# Nanobody replacements against exodeoxyribonuclease VII

The target is the large subunit of Acinetobacter exodeoxyribonuclease VII, possibly just one domain of it.

Target sequence: MSDPQLSLSEYLGTVQEVIRLTFDEPVWVRAEIRNLNVKGGHYYLELAEKDADTDKVIASCKATIWKFSASKIVLKFERETGIELASDLNVLIKIRARFDPQYGFSVNIEEIDSSFTLGEIAKRYQQIVERLTQEGLIHKNKLLPTPFDIQNVLVIAPQNAAGLGDFKKDADALERNRVCHFVYQSATFQGNTAAVSLMESVP

Starting nanobody, numbered sequentially: QVQLQESGGGLVQPGGSLRLSCAASGSSISGKNVGWYRQAPGKQREPVAISPSPDELLYAEPVKGRFTISRDNAQNKVYLQMNSLKPEDTAVYYCWLGIPGSIDDSWGQGTQVTVSS

Computed backbone of the complex, before any changes:
């Protein structure tokens, strides 16, 4: 049997059909939003997953939320979480696969699970509290757990405290997403005491 | 380089119908997102109907049940059938071609639709 030659578009057209038939139902996927832009009411996202141990990107793809779905999906997310859909959020999303022979693989987002994102924010906050407590920088009582109510965090630490740089990197990410606001104040310690306090503020 | 040219606009009475056509050249519409936007006087351009694929048709709420988007990949054309037209449908209608997974897009020059008694 002779094997006919295919053009590249004919070959990639068969790849498109395989993807369409194989991924014919949307599925729930966890991802981090790496980039988000809005144009014409449509949301254009870059999604990623990082290896927990190495922090290297191990998966990425482009995603779209169409305007017709965005008022339902995005407004619901923002209402339920109290935060703007933005870069650096961990999300649980219901996606449908697309493949274009010229432009490659992408997904359409059909739903977002707001509870997942709230849980991830609460977990990250708790990890920050545990690290600060372990380093003697915080009294715990004001830091347990009302993620919706946390608007301001006061960090009191010695100038150049070990680990403050790594903490500040995580805190800056939370601040960029309007989860909370961090205020830093240095102090001289005779005992190793630090406090993180929560202050409610207008965003 | 894609070029999009709309036709079929005009003046029509309330309750009437129009069919808009968009001819694409310079690239195939196959595998692309296609759609129609409109811009009413003094308002921002808004999407009216989008077809990300032949099997997926999305409509703005005010036009659901009245407008139908369709495409003919072989002739490289996109259509908008507009029925039961209302004065609030008066706008310049633009053909739109979107690249899957990308913010990049292409626009036609627009065709005027006026619904007036």
């Amino acid at each position: 049997m002779s094997d006919p030659q295919l053009s590249l578009s004919e070959y990639l057209g068969t790849v498109q059909e395989v993807i369409r038939l194989t991924f014919d139902e949307p599925v729930w996927v966890r991802a981090e939003i790496r980039n988000l832009n809005v144009k014409g009411g449509h949301y254009y996202l870059e999604l990623a997953e990082k290896d927990a141990d190495t922090d290297k990107v191990i998966a990425s793809c482009k995603a779209t939320i169409w305007k017709f779905s965005a008022s339902k999906i995005v407004l619901k997310f923002e209402r339920e979480t109290g935060i703007e859909l933005a870069s650096d959020l961990n999300v649980l999303i219901k996606i449908r696969a697309r493949f274009d022979p010229q432009y490659g693989f992408s997904v359409n987002i059909e739903e977002i699970d707001s509870s997942f994102t709230l849980g991830e924010i609460a977990k990250r906050y708790q990890q920050i509290v545990e690290r600060l407590t372990q380093e003697g920088l915080i009294h715990k009582n004001k830091l347990l757990p009302t993620p919706f109510d946390i608007q301001n965090v006061l960090v009191i630490a010695p100038q150049n405290a070990a680990g403050l740089g790594d903490f500040k990197k995580d805190a800056d990410a939370l601040e960029r997403n309007r989860v909370c606001h961090f205020v830093y104040q240095s102090a001289t310690f005779q005992g190793n005491t630090a406090a993180v306090s929560l202050m409610e503020s207008v965003p | 380089q894609v070029q999009l040219q709309e036709s079929g606009g005009g003046l029509v009475q309330p309750g009437g119908s129009l069919r808009l056509s968009c001819a694409a050249s310079g690239s195939s519409i196959s595998g692309k997102n296609v759609g129609w936007y409109r811009q009413a006087p003094g308002k921002q351009r808004e999407p009216v109907a989008i077809s990300p694929s032949p099997d997926e048709l999305l409509y703005a709420e005010p036009v659901k049940g009245r407008f139908t988007i369709s495409r003919d990949n072989a002739q490289n054309k996109v259509y908008l059938q507009m029925n039961s037209l209302k004065p609030e449908d008066t706008a310049v209608y633009y053909c739109w071609l979107g690249i899957p997974g990308s913010i990049d897009d292409s626009w036609g020059q627009g065709t005027q639709v006026t619904v007036s008694s």

All structures and binding effects here are computed estimates, untested by experiment.

## D55L + P100T + I103L

Q: Is D55L + P100T + I103L deleterious to binding?

A: Yes, it is predicted to be deleterious, so the starting design remains the template. In the binder, CDR2's D55 grazes target R20, while CDR3's P100 rests against target D100 and I103 against target K39 and Y44. The mutant cannot be placed reliably. Losing proline may loosen CDR3, but the replacements cannot be judged separately.

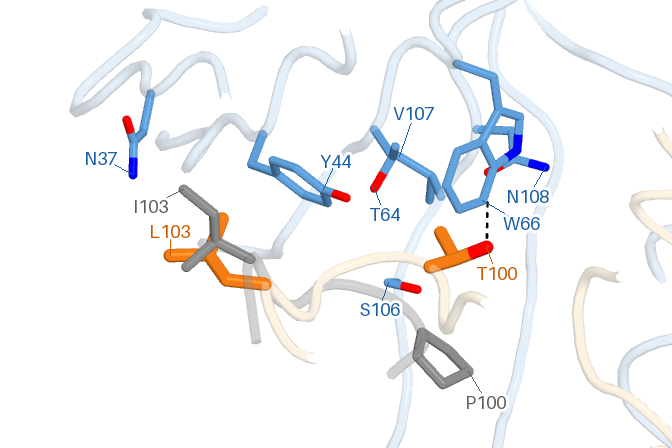
P100T and I103L near target Y44, W66 and S106, with old side chains gray, new ones orange and target residues blue. In every panel, a dashed line is a polar contact in that particular model; a bond that most other predictions lack is treated as absent in the text.

## N33D

Q: Does N33D enhance binding to the target?

A: No, predicted binding is essentially unaltered, and the template stays. This CDR1 position keeps its contact with target W66, and its hydrogen bond to target R98 becomes a salt bridge. The charge pairing may only just repay the cost of stripping water from aspartate.

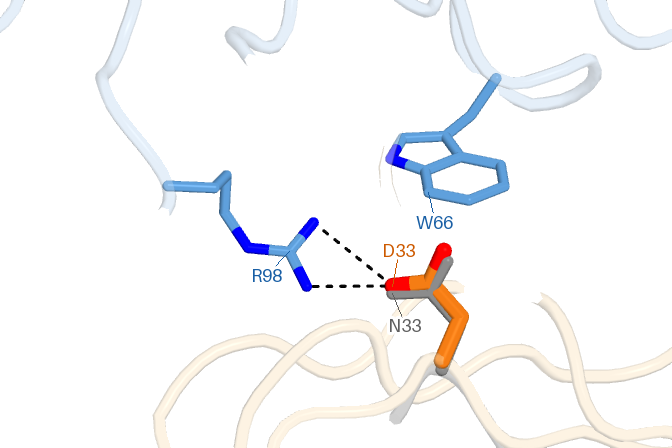
N33D beside target W66 and R98.

## P52G + D55Q + I99L

Q: Any binding benefit from P52G + D55Q + I99L?

A: None. It's a large predicted liability and is dropped. The template's P52, in CDR2, lies against target W66 and hydrogen-bonds through its backbone to target R98. Binder D55 skims target R20, and CDR3's I99 meets target Y103. No dependable complex emerges, perhaps because glycine makes CDR2 floppier or leucine fits Y103 less well.

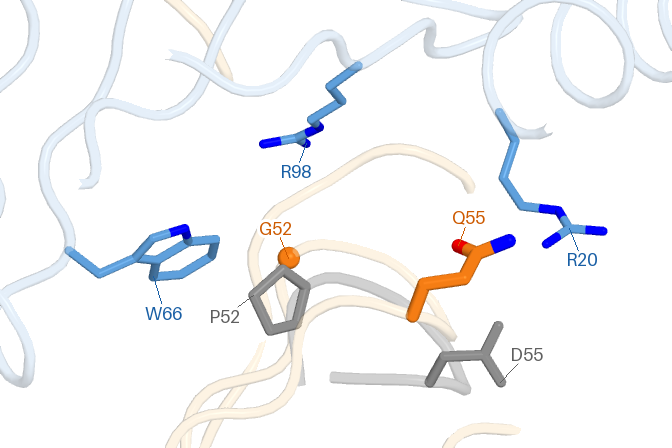
P52G and D55Q with target R20, W66 and R98.

## P52R + Y59F + I99L

Q: Is P52R + Y59F + I99L deleterious?

A: Yes, severely so in the prediction, and the template is retained. The mutant's position on the target is uncertain. Arginine at binder position 52 would bring positive charge near target R98, while CDR2's Y59, which only brushes target F68, loses its hydroxyl. I99L recurs from the previous mutant, making it a suspect too.

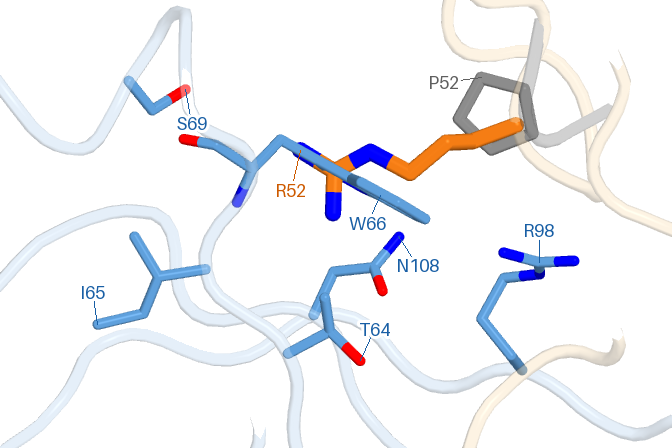
P52R, laid onto the template's pose, near target W66, R98 and N108.

## G101W

Q: Does G101W enhance binding?

A: No, it reduces predicted binding and is discarded. Binder G101, in CDR3, lightly touches the target's strand residues K62, T64 and S106. With tryptophan, the model finds no convincing placement, suggesting that the loop needs glycine's small size or backbone freedom here.

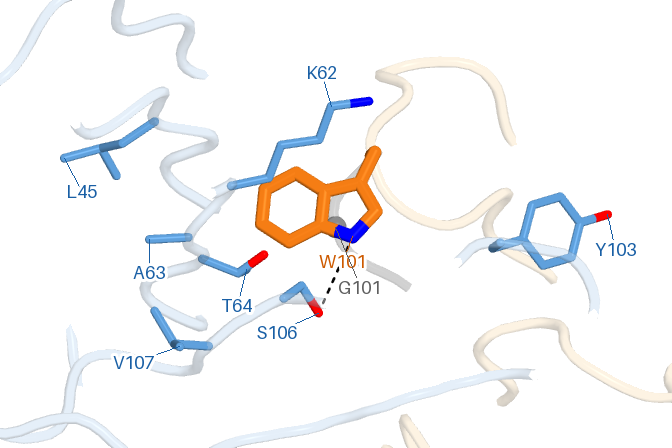
G101W among target K62, T64 and S106.

## N33D + S102E + D105E

Q: Any binding benefit from N33D + S102E + D105E?

A: Yes, a predicted benefit, and this mutant becomes the template. Binder D33 again pairs with target R98. In CDR3, S102 hardly reached target Y44, whereas E102 lies along target K62 and forms a salt bridge with it. Binder E105 preserves the salt bridge to target K39 and adds packing against it. Binder P100 also moves from target D100 to R98 and Y103.

Since N33D alone was neutral, the gain probably involves one or both glutamates, whose length and charge suit these lysines.

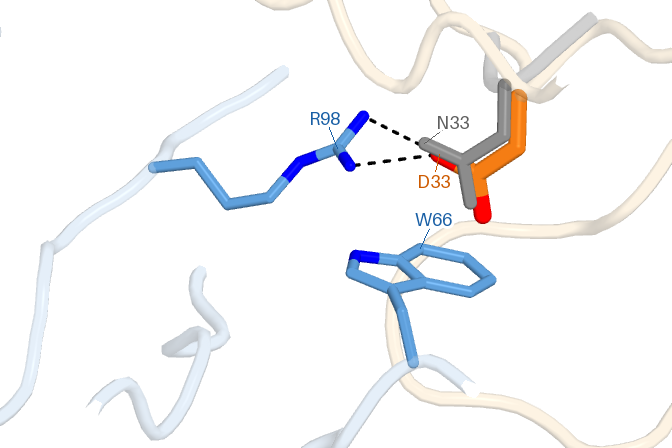
N33D with target W66 and R98.

## S30T + D33E

Q: Is S30T + D33E deleterious?

A: Yes, the predicted loss is large, and neither replacement is kept. In CDR1, S30 is only marginally in contact with target Y103, while D33 engages target W66 and R98. The mutant has no trustworthy binding geometry. Glutamate preserves the charge but may be too long here, although threonine's branching could also disturb the loop.

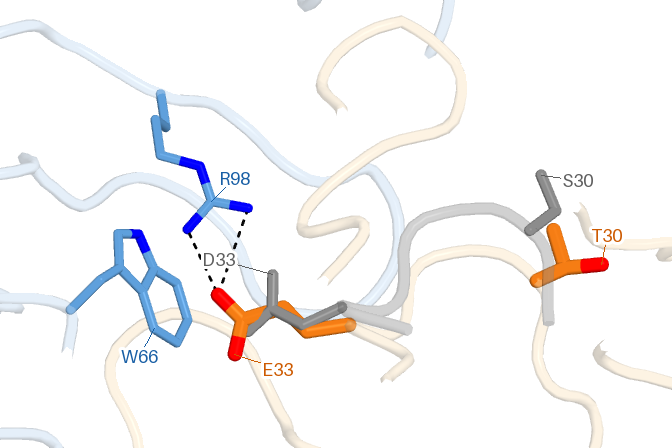
D33E and S30T near target W66 and R98.

## Y59W + W96M + I99Y

Q: Does Y59W + W96M + I99Y enhance binding?

A: No, it sharply reduces predicted binding, leaving the template unchanged. Binder W96, in CDR3, loses the aromatic ring that met target W66. Binder positions 59 and 99, beside target F68 and Y103 respectively, both grow. Lost ring packing or crowding could explain why no clear docking emerges.

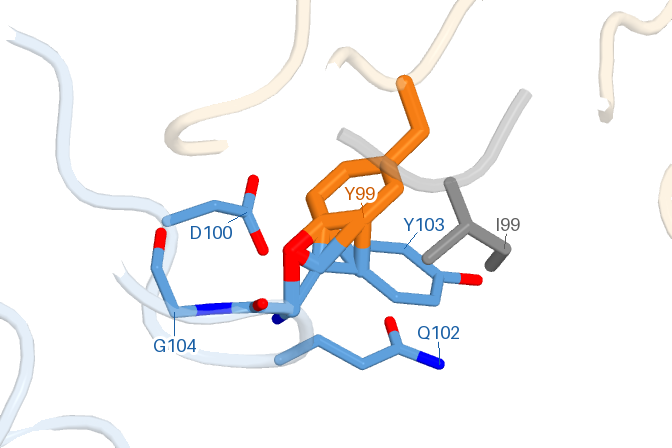
I99Y near target D100, Q102 and Y103.

## I50L + G101S + E102H

Q: Any binding benefit from I50L + G101S + E102H?

A: None. It's a major predicted liability and is set aside. CDR2's I50 nestles against target H42, W66 and F68, and leucine reshapes that side chain. In CDR3, serine adds bulk near target T64, and histidine removes the charge that paired with target K62. The complex cannot be modeled with confidence, and any of these changes might contribute.

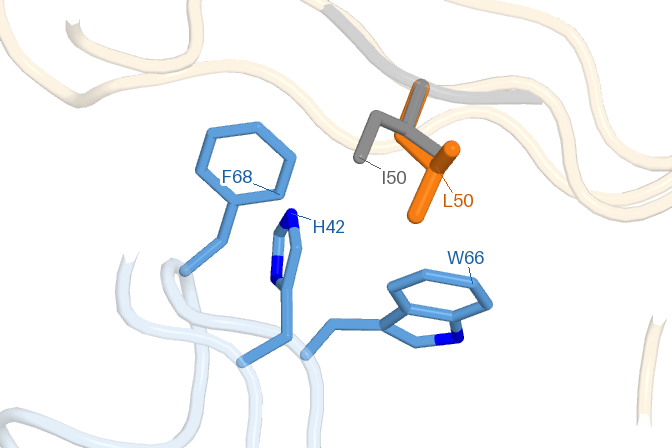
I50L, laid onto the template's pose, beside target H42, W66 and F68.

## K32R + D33R

Q: Is K32R + D33R deleterious?

A: Yes, strongly so in the model, and the template stands. In CDR1, K32 leans on target Y103 and D33 pairs with target R98. The mutant finds no credible placement. K32R conserves charge, whereas D33R would set a bulky cation against R98, making it the likelier cause.

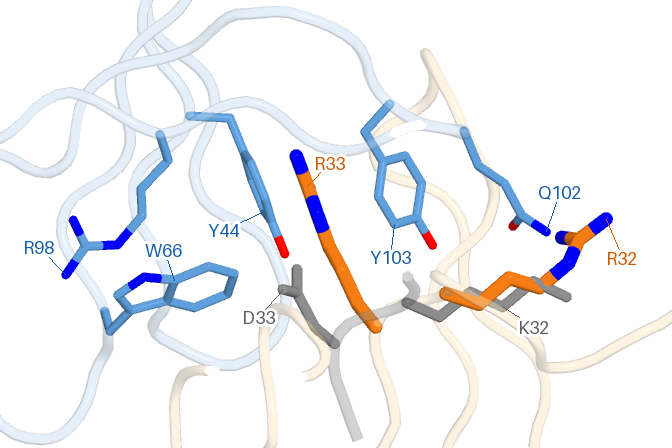
D33R and K32R near target W66, R98 and Y103.

## K32W + D33N + Y59T

Q: Does K32W + D33N + Y59T enhance binding?

A: No, predicted binding falls steeply, and the mutant is abandoned. Its docking is unresolved. Binder N33 gives up the salt bridge to target R98, but asparagine served about equally well in the starting design. That points tentatively to the bulky tryptophan beside target Y103, or to losing the binder's tyrosine near target F68.

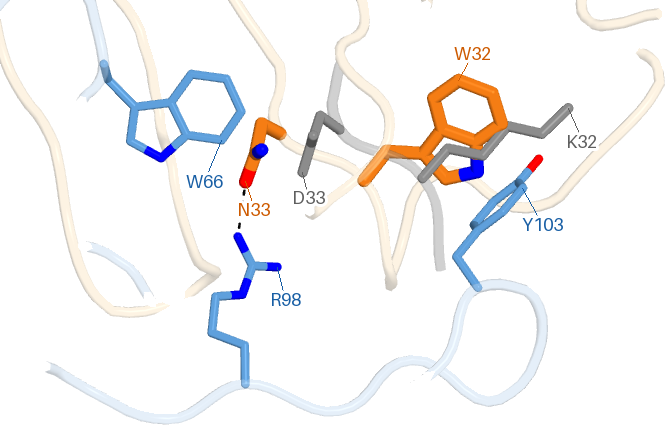
K32W and D33N with target W66, R98 and Y103.

## P52E

Q: Any binding benefit from P52E?

A: Yes, a predicted benefit, making this the new template. Binder E52 still rests against target W66, but the nanobody shifts. Binder S53 takes over the backbone hydrogen bond to target R98, K32 gains a salt bridge to target D100, and D33 hydrogen-bonds to W66. Meanwhile, framework Y37 lets go of target H42, and framework P47 leaves target H42 and K67.

The gain seems to come from this reseating, perhaps helped by negative charge near R98.

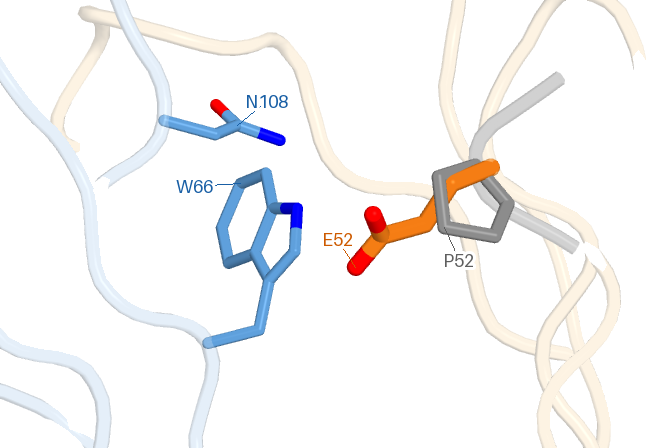
P52E near target W66 and N108, with the old binder laid onto the new pose.

## I50L + L58F + P100H

Q: Is I50L + L58F + P100H deleterious?

A: Yes, it is computed to be deleterious and is not carried forward. CDR2 positions 50 and 58 both still contact target F68. Binder H100 stays against target W66 and R98, but trades proline's backbone hydrogen bond to target S106 for a hydrogen bond to target N108. Binder S27 gains one to target Q102. These contacts do not clearly explain the decline.

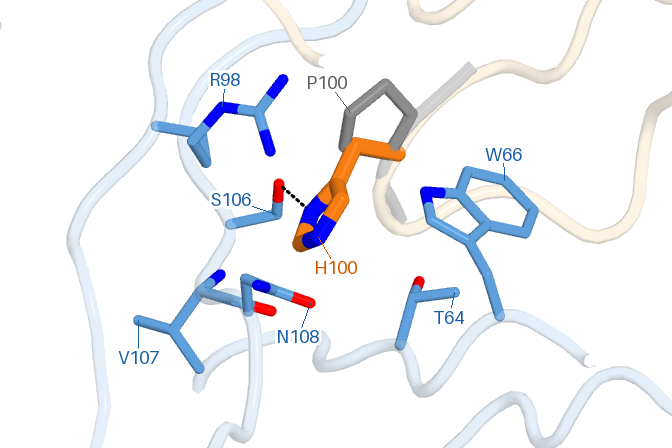
P100H among target W66, R98, S106 and N108.

## E52R + S53G + I99V

Q: Does E52R + S53G + I99V enhance binding?

A: No, it reduces expected binding, so the template is kept. Binder R52 merely skims target W66, where glutamate sat snugly, and brings like charge near target R98. Binder G53 loses the backbone hydrogen bond to R98, while V99 still meets target Y103. A new salt bridge from binder D55 to target R20 apparently cannot offset CDR2's looser hold.

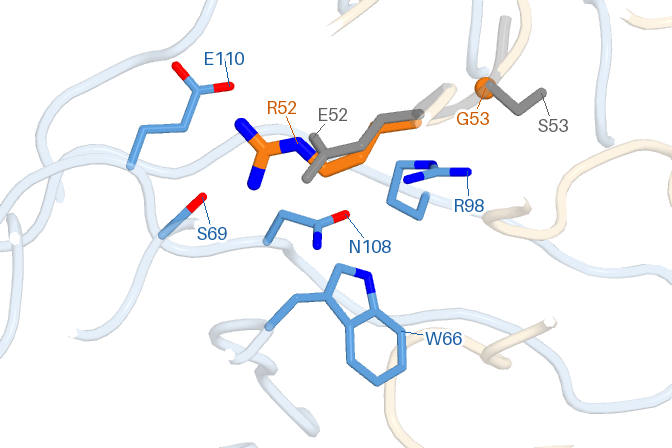
E52R and S53G near target W66, R98, N108 and E110.

## K32L + I103K

Q: Any binding benefit from K32L + I103K?

A: Yes, a predicted benefit, and the mutant takes over as the template. Binder L32 exchanges lysine's salt bridge to target D100 for packing against D100 and Y103. In CDR3, K103 keeps isoleucine's contacts with target N37 and Y44 and makes a backbone hydrogen bond to target K39. Binder S27 gains a hydrogen bond to target Q102, while E102 loses contact with target Y103.

Leucine against an aromatic ring may be worth more than the lost charge pair, but either replacement could account for the gain.

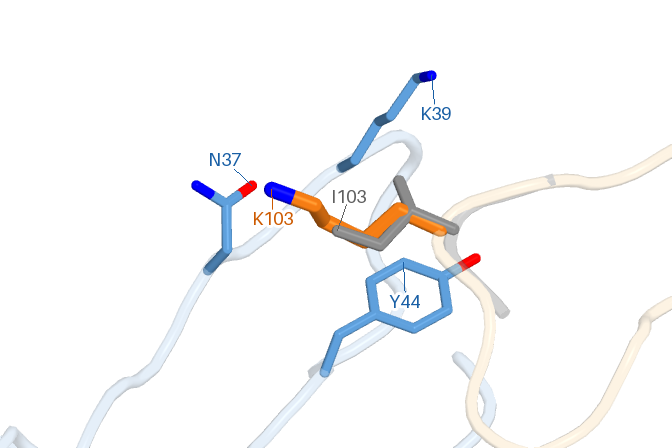
I103K beside target N37, K39 and Y44.

## G31L + L32K + S53Q

Q: Is G31L + L32K + S53Q deleterious?

A: Yes, deleterious in the prediction, and the template holds. In CDR1, where glycine made only glancing contacts, L31 reaches target Q16 and P101 and forms a backbone hydrogen bond to target R98. Binder K32 restores the salt bridge to target D100, Q53 retains the backbone bond to R98, and D104 pairs with target K39.

However, binder S27 and D33 lose hydrogen bonds to target Q102 and N108 respectively, and binder P54 leaves target R20. These losses may outweigh the additions.

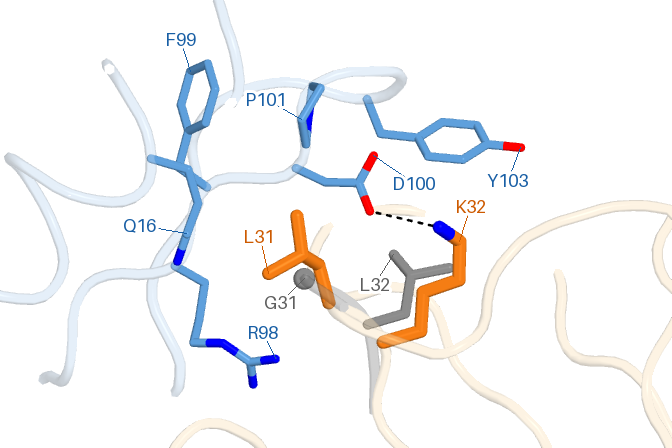
G31L and L32K near target Q16, R98, D100 and Y103.

## What this target wants from a binder

The best design carries K32L + N33D + P52E + S102E + I103K + D105E. It is predicted to bind far better than the starting nanobody, with a confidently modeled interface.

Final sequence: QVQLQESGGGLVQPGGSLRLSCAASGSSISGLDVGWYRQAPGKQREPVAISESPDELLYAEPVKGRFTISRDNAQNKVYLQMNSLKPEDTAVYYCWLGIPGEKDESWGQGTQVTVSS

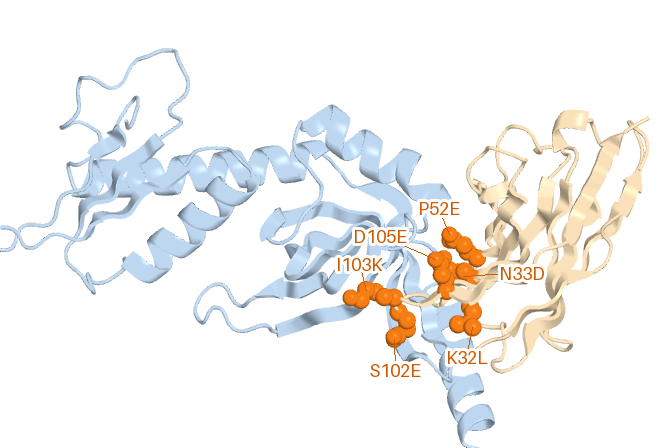
The whole final complex, with the target pale blue, the binder pale orange and side chains that differ from the start as orange spheres.

The predictions favor nonpolar packing against the target's aromatic residues. Binder W96 and P100 meet target W66, binder P47, I50 and L58 cover target F68, and binder L32 and I99 contact target Y103.

Around these, the models favor well-placed acids. Binder D33 pairs with target R98, although asparagine did about as well when compared directly. Binder E102 pairs with target K62, E52 touches target W66 and hydrogen-bonds to N108, and E105 now hydrogen-bonds to target H42. Backbone hydrogen bonds run from binder S53, P100, G101 and K103 to target R98, S106, T64 and K39 respectively, suggesting that loop shape matters too.

The predictions argue against bulk at binder position 101 and, less directly, against arginine at 33 or 52, lengthening D33, or replacing W96, I99 or P100. Apart from G101W, these warnings come from combined replacements, so individual blame remains uncertain.